Designing a nanobody against RecU

The target is the Holliday junction resolvase RecU from Inquilinus limosus.

Target sequence: MFEDHFTLMGKAAHVHRITDTAEVRGLNKTGFTKEQPSDFIVTENGVMYYAEVKSSSNPTSFPLSQIERGQRSAMIKQTAAGGLYFLFIHCLTKNIWFKVPAGVVLNAPKASLPWSSLNEYQWSIACKT

Starting nanobody, numbered sequentially: QVQLVESGGGLVQAGDSLRLSCAASGRTSSIFFMGWFRQAPGKERERVASIVLNYDYIDYADSVKGRFTISRDNAKRTLYLQMNTLKPEDTAVYYCAARDITGRLYWGQGTQVTVSS

Folding the sequences together gives this model.
């Protein structure tokens, strides 16, 4: 579904799903799986960014505990390199999507992002028929 | 809504030091990334050093690591680049950049650094 949005944009976008390292290597049940920086790499209208997809059924806010340590580290490193990283958040109770820049996530004053604080980042997901 | 003004460039000899400054003005409270970039004639602009402010995460290009130091004076809203042991290959226009929490990128006009051998 998320990927379909960019497919519907045609030539204006390209989306690449980052392959799970465990799937590629066939790692046995012990040790660490390689952490991915995000779920996707997206190029949209000539701009490339990392994209991570999250959802929450919390009625008031998105809990920042859903962001993994490796994903937070990747947001910081991507930012330090001068790059872009967006967190795409699906509010399941309201069925609303948000395209949230890493800066908003990294600089949140509390352990969660109220849905009302994300209104300017509301994003319209497109689906096939 | 953010203006960046670099200063401190000039002509120096190899082995010398320089300190660049970047004064930030306007709506600077939302800035969470600042960095120094440089562009030599005929080359693409490259990142030199950067800081992610709320995390104190600092990163350097390999070519300047150990010689350059990025720092910030929060009270004066100023970013610094201390450049030690300068080499002729450090010759470039040095640009200050800042990114706000919404992803918007701001650039200064640059300051020339020329290192003679």
């Amino acid at each position: 579904m998320f990927e379909d949005h960019f497919t519907l944009m045609g030539k204006a976008a390209h989306v690449h799903r980052i392959t799970d390292t465990a799937e590629v290597r066939g790692l046995n049940k012990t040790g660490f799986t390689k952490e991915q920086p995000s779920d996707f790499i997206v190029t949209e209208n000539g701009v490339m960014y990392y994209a991570e997809v999250k959802s929450s059924s919390n009625p008031t806010s998105f809990p920042l505990s859903q962001i993994e340590r490796g994903q937070r580290s990747a947001m910081i490193k991507q930012t330090a390199a001068g790059g872009l990283y967006f967190l795409f958040i699906h509010c399941l109770t309201k069925n609303i999507w948000f395209k949230v820049p890493a800066g908003v996530v990294l600089n949140a004053p509390k352990a969660s992002l109220p849905w009302s604080s994300l209104n300017e980042y509301q994003w319209s997901i497109a689906c096939k028929t | 809504q953010v203006q960046l003004v670099e200063s401190g460039g000039g002509l120096v000899q190899a082995g010398d030091s320089l300190r660049l400054s970047c004064a930030a003005s306007g709506r600077t409270s939302s800035i969470f990334f600042m960095g120094w970039f440089r562009q030599a004639p005929g080359k693409e602009r490259e990142r030199v050093a950067s800081i992610v402010l709320n995390y104190d995460y600092i990163d350097y290009a390999d070519s300047v690591k150990g010689r350059f130091t990025i720092s910030r004076d929060n009270a004066k809203r100023t970013l610094y680049l201390q450049m030690n042991t300068l080499k002729p290959e450090d010759t470039a226009v040095y640009y200050c950049a800042a990114r706000d929490i919404t992803g918007r990128l701001y650039w200064g006009q640059g300051t020339q650094v020329t290192v003679s051998s």

All structures and binding effects here are computed, not measured, and would need testing in the lab.

1. N54R and Y55Q in the binder's CDR2, with G103D in CDR3, are predicted to strengthen binding. Asn54 hydrogen-bonded to target Asn107, whereas Arg54 packs against it and bonds to the backbones of Asn107 and Ala108. Gln55 preserves the tyrosine's packing on target Ile76 and Leu106 and its bond to the Leu106 backbone. Asp103 rests on target Leu84, which glycine only grazed. The three share the credit, and this variant becomes the parent sequence.

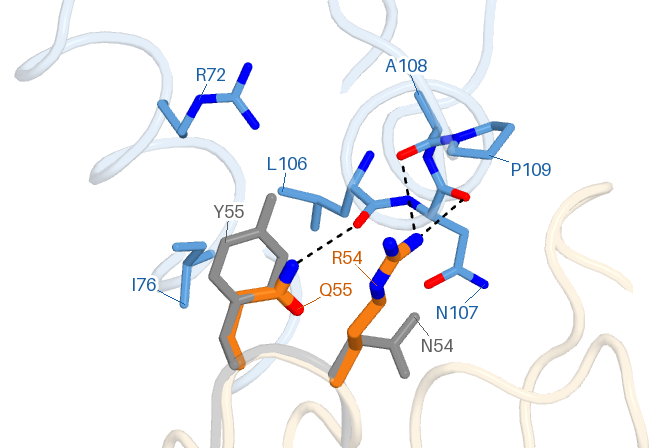
Y55Q and N54R near target Ile76, Leu106, Asn107 and Ala108, with old side chains gray, new ones orange and target residues blue. In every panel, a dashed line is a polar contact in that particular model; a bond that most other predictions lack is treated as absent in the text.

2. Introduced into the parent sequence, V52S produces a large predicted loss in binding. Val52 in CDR2 sits against target Ile76, Thr79 and Ala80, and with serine no reliable complex emerges. A small polar side chain probably covers this largely nonpolar helical patch poorly.

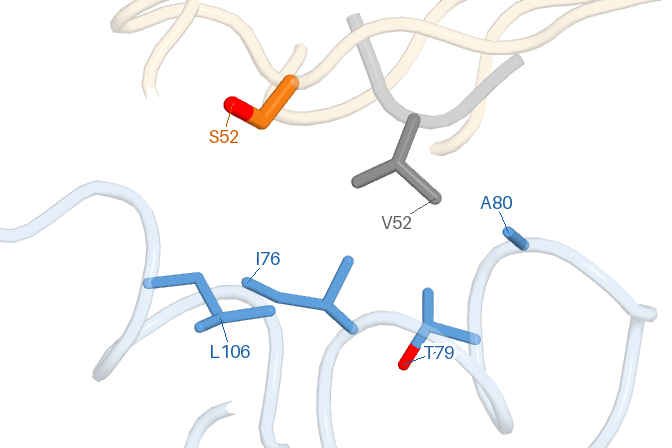
V52S beside target Ile76, Thr79 and Ala80.

3. With I101V and D103Q in CDR3, the binder is predicted to fall far short of the parent sequence. Ile101 packed on target Gly103 and Asn107, and Asp103 on target Leu84. The variant has no dependable binding mode, and either substitution could be responsible.

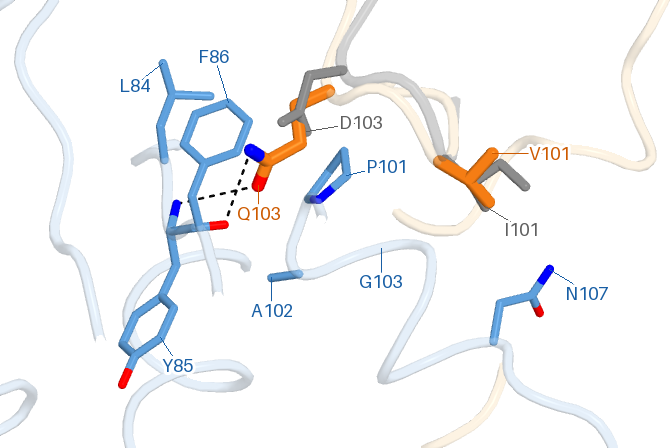
D103Q and I101V with target Leu84, Gly103 and Asn107.

4. The Q55M substitution sharply reduces predicted affinity, leaving the binder's placement uncertain. Methionine could plausibly pack on target Ile76 and Leu106, but unlike glutamine or tyrosine it cannot donate a hydrogen bond to the Leu106 backbone. That bond may be what this position needs.

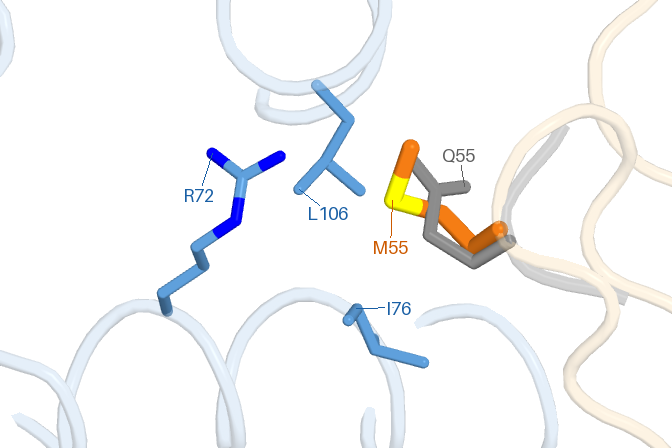
Q55M near target Arg72, Ile76 and Leu106.

5. F32N in CDR1, with S50K and Q55V in CDR2, greatly weakens modelled binding. No convincing complex forms, and there are several suspects. The Phe32 ring covering target Thr79, Gly103 and Leu106 is gone, a long lysine replaces the serine bonded to the target's Ala80 backbone, and Val55 has no side-chain donor.

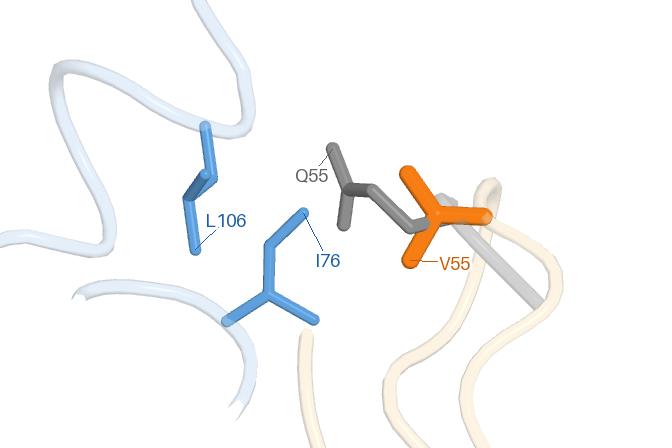
Q55V laid onto the earlier design's pose, beside target Ile76 and Leu106.

6. Placed in the parent sequence, I101R produces a loss in computed binding. Arginine keeps the contact with target Gly103 and reaches Val104, but gives up Asn107. A long, charged chain seems to fit this helix less well than a compact hydrophobic one.

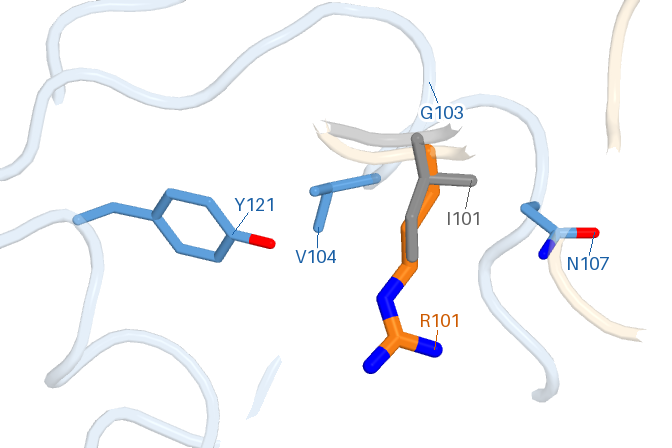
I101R with target Gly103, Val104 and Asn107.

7. Carrying F32P, D59N and R99K, the binder badly underperforms the parent sequence in the prediction, with no trustworthy pose. Proline removes the aromatic ring at 32, and lysine may not reproduce the bonds from Arg99 in CDR3 to the target's Gly82 and Gly83 backbones. Asp59 only brushed target Ala80, though no substitution is isolated here.

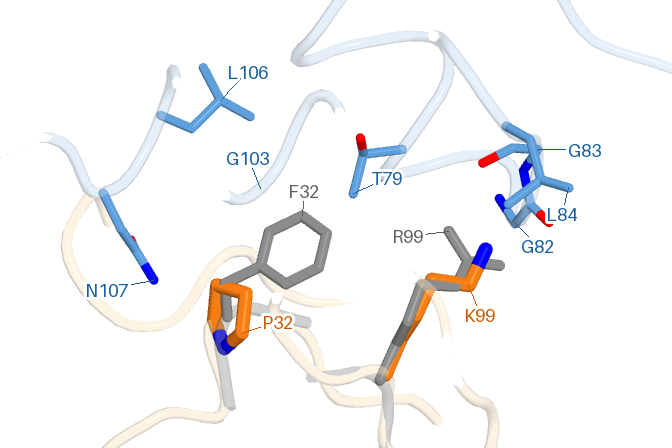
R99K and F32P laid onto the earlier design's pose, near target Thr79, Gly82, Gly83 and Leu106.

8. The S50L, Q55I and R99I substitutions greatly reduce expected affinity, and the binder finds no clear placement. All three original side chains hydrogen-bond to target backbone: at Ala80, at Leu106, and at Gly82 and Gly83, respectively. Hydrocarbon replacements cannot, which probably contributes to their joint cost.

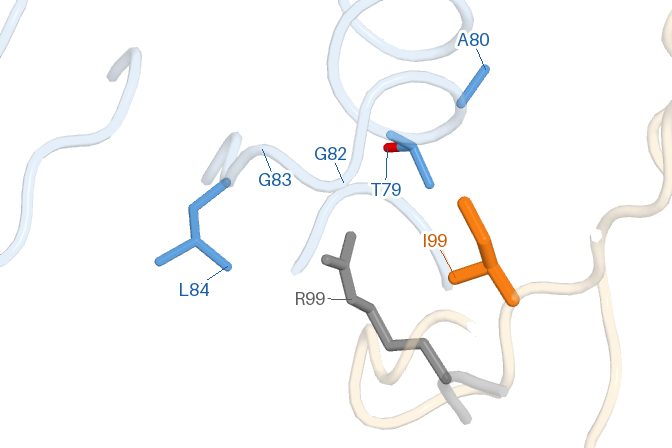
R99I beside target Gly82, Gly83 and Leu84.

9. I101V alone in CDR3 strengthens predicted binding. Valine retains isoleucine's contacts with target Gly103 and Asn107 and adds Val104. In CDR1, Ser29 gains a backbone hydrogen bond to target Asn107, and Phe32 now packs there too, so the smaller residue may let both loops settle closer. This becomes the parent sequence, and it points to D103Q, alone or in combination, as the trouble in variant 3.

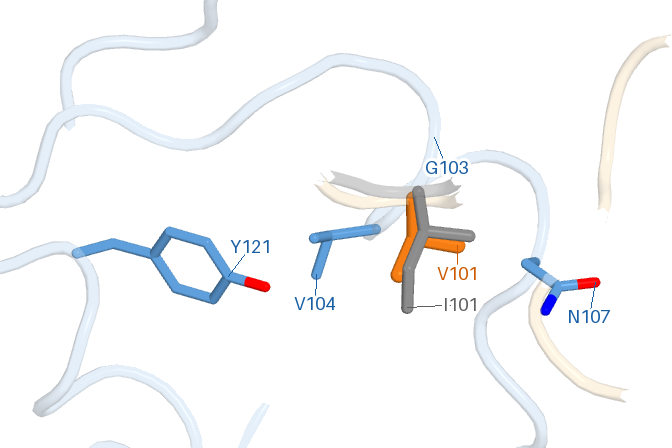
I101V against target Gly103, Val104 and Asn107.

10. Added to the parent sequence, F32Y, R99H and D103V produce a steep drop in predicted binding, with no credible complex. Tyrosine adds a hydroxyl to a well-packed ring, histidine lacks arginine's reach toward target Gly82 and Gly83, and valine replaces the aspartate on target Leu84. Their effects cannot be separated.

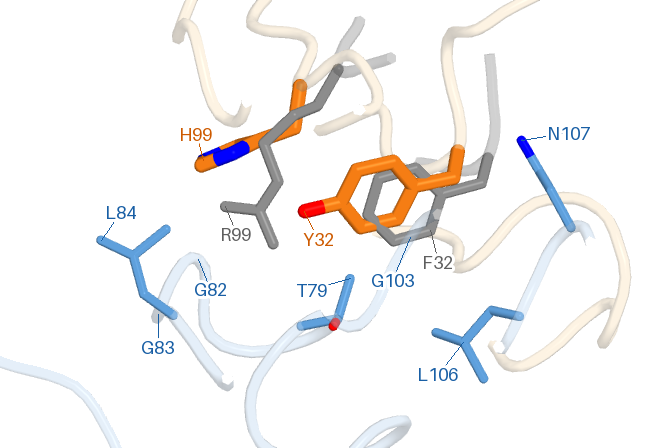
F32Y and R99H near target Thr79, Gly82, Gly83 and Leu106.

11. With S30I in CDR1 and T102S in CDR3, the binder is predicted to perform like the parent sequence. Position 30 only skims target Asn107 either way. Ser102 hydrogen-bonds to target Tyr121, which threonine hardly reached, but the pair brings no net benefit and is not kept.

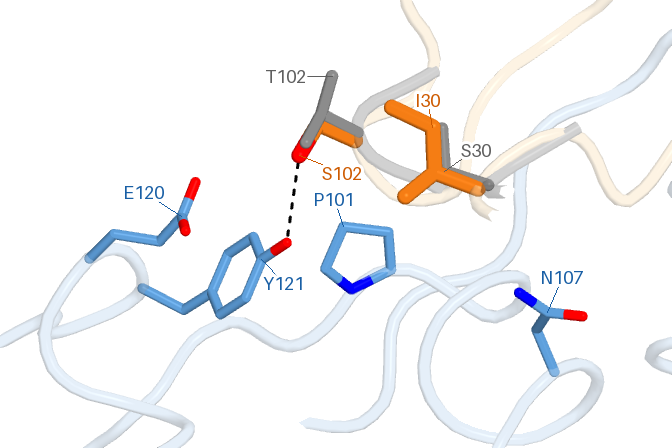
T102S and S30I with target Asn107 and Tyr121.

12. The I58T and T102N substitutions enhance predicted affinity. Position 58 in CDR2 makes no lasting target contact before or after, while Asn102 both hydrogen-bonds to and packs against target Tyr121. The longer amide is the likelier contributor, although the pair is tested together. Binder Arg99 loses its bond to target Gly82, and both substitutions join the parent sequence.

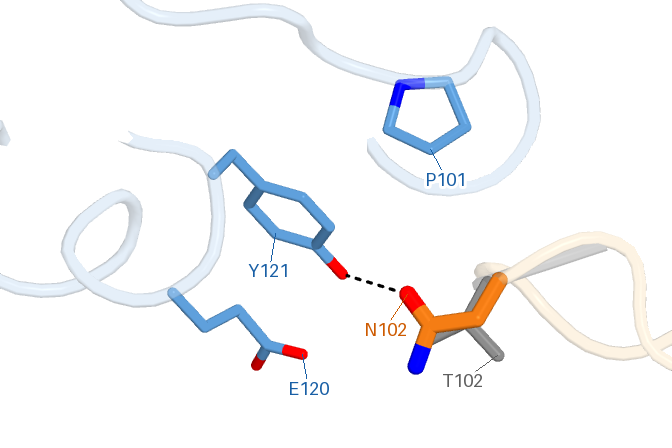
T102N near target Pro101, Glu120 and Tyr121.

13. S50R in CDR2 weakens computed binding. Arginine keeps serine's bond to the target's Ala80 backbone and adds packing there, and binder Arg54 and Arg99 pick up contacts. However, binder Phe33, Val52 and Tyr57 lose their packing on target Thr79, Ala80 and Lys77, respectively. The bulky side chain may push its neighbors off the helix.

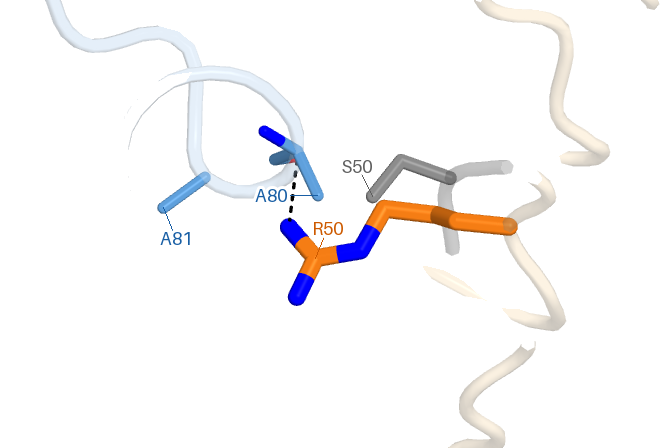
S50R beside target Ala80 and Ala81.

14. Introduced into the parent sequence, S29T produces no net change in predicted binding and is not adopted. This CDR1 residue bonds to target Asn107 through its own backbone, which threonine offers just as serine does.

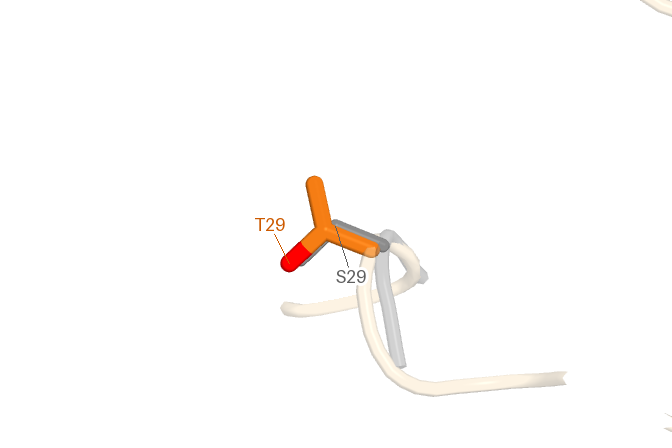
S29T, with no target residue close enough to be drawn.

15. With N102V, the binder underperforms the parent sequence in the prediction. Valine still packs on target Tyr121 but cannot hydrogen-bond to it, and regained backbone bonds from binder Arg54 and Arg99 do not compensate. Considering the earlier serine as well, this position seems to benefit from bonding and packing together.

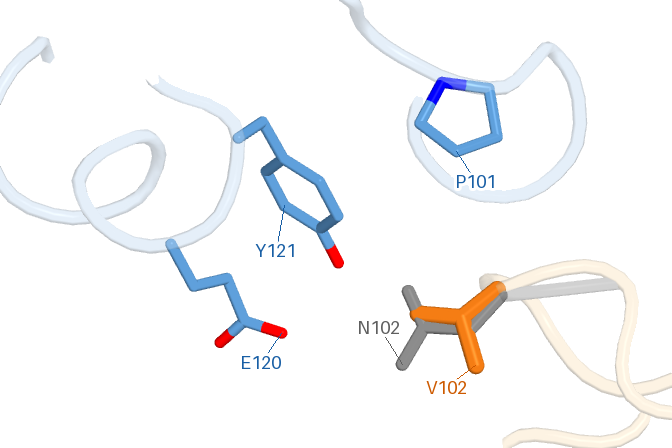
N102V near target Pro101, Glu120 and Tyr121.

16. The CDR2 substitutions R54Q, Y57I and D59G reduce modelled affinity, and the binder docks differently. Position 54 moves from target Asn107 to Gly82. Position 57 leaves target Ile76, Lys77 and Ala80 for Gly103, Val104 and Asn107, while 59 shifts from grazing Ala80 to grazing Asn107. With the whole interface rearranged, no single substitution can be blamed.

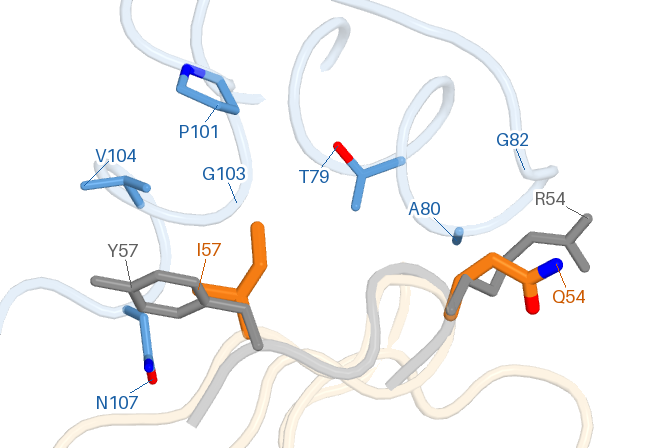
Y57I and R54Q, with the old binder laid onto the new pose, near target Gly82, Gly103, Val104 and Asn107.

17. Y57A in CDR2 leaves predicted binding about as it is. Alanine keeps target Ile76 but loses Lys77 and Ala80, and binder Ser50 and Val52 also let go of Ala80. In possible compensation, the binder's framework Arg47 bonds to the Ala80 backbone and Arg54 packs on target Pro109. The ring appears dispensable, but the parent sequence stays.

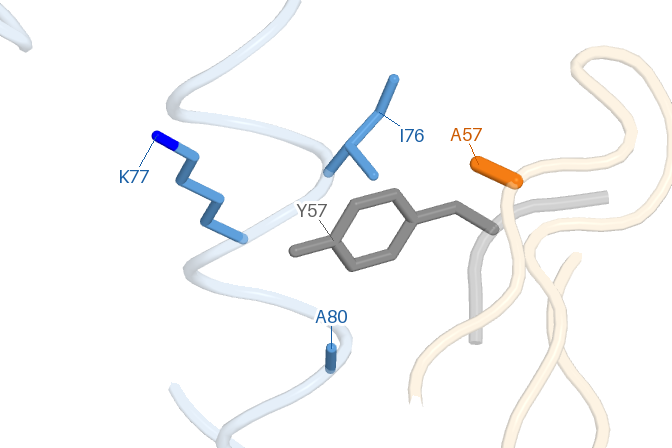
Y57A beside target Ile76, Lys77 and Ala80.

The best design is variant 12, which carries N54R, Y55Q, I58T, I101V, T102N and G103D. It is predicted to bind far better than the starting nanobody, with a confidently modelled interface.

Final sequence: QVQLVESGGGLVQAGDSLRLSCAASGRTSSIFFMGWFRQAPGKERERVASIVLRQDYTDYADSVKGRFTISRDNAKRTLYLQMNTLKPEDTAVYYCAARDVNDRLYWGQGTQVTVSS

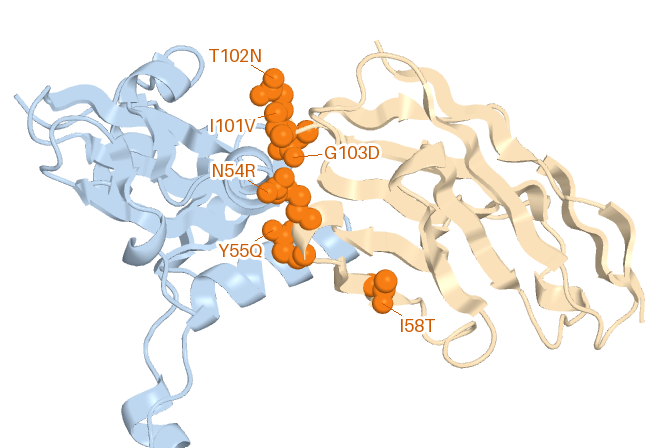
The final complex, with the target pale blue, the binder pale orange and side chains that differ from the start as orange spheres.

Against RecU, the predictions favor nonpolar cover for two helical patches, Ile76 to Ala80 and Gly103 to Asn107. The binder supplies this with Phe32, Phe33 and compact valines at 52 and 101, supported by Arg54 on target Asn107. Around them, the predictions favor hydrogen-bond donors: a small serine at 50 for the target's Ala80 backbone, glutamine at 55 for the Leu106 backbone, and asparagine at 102 to both bond with and pack on Tyr121. Binder Arg99, bonded to the target's Gly83 backbone, and Asp103, on target Leu84, also look worth keeping, though they were only ever changed alongside other residues.

The predictions disfavor serine at binder position 52, bulky arginine at 50 or 101, and side chains that cannot donate a hydrogen bond at 55 or 102. Binder positions 29 and 57, and probably 30, appear more tolerant of change.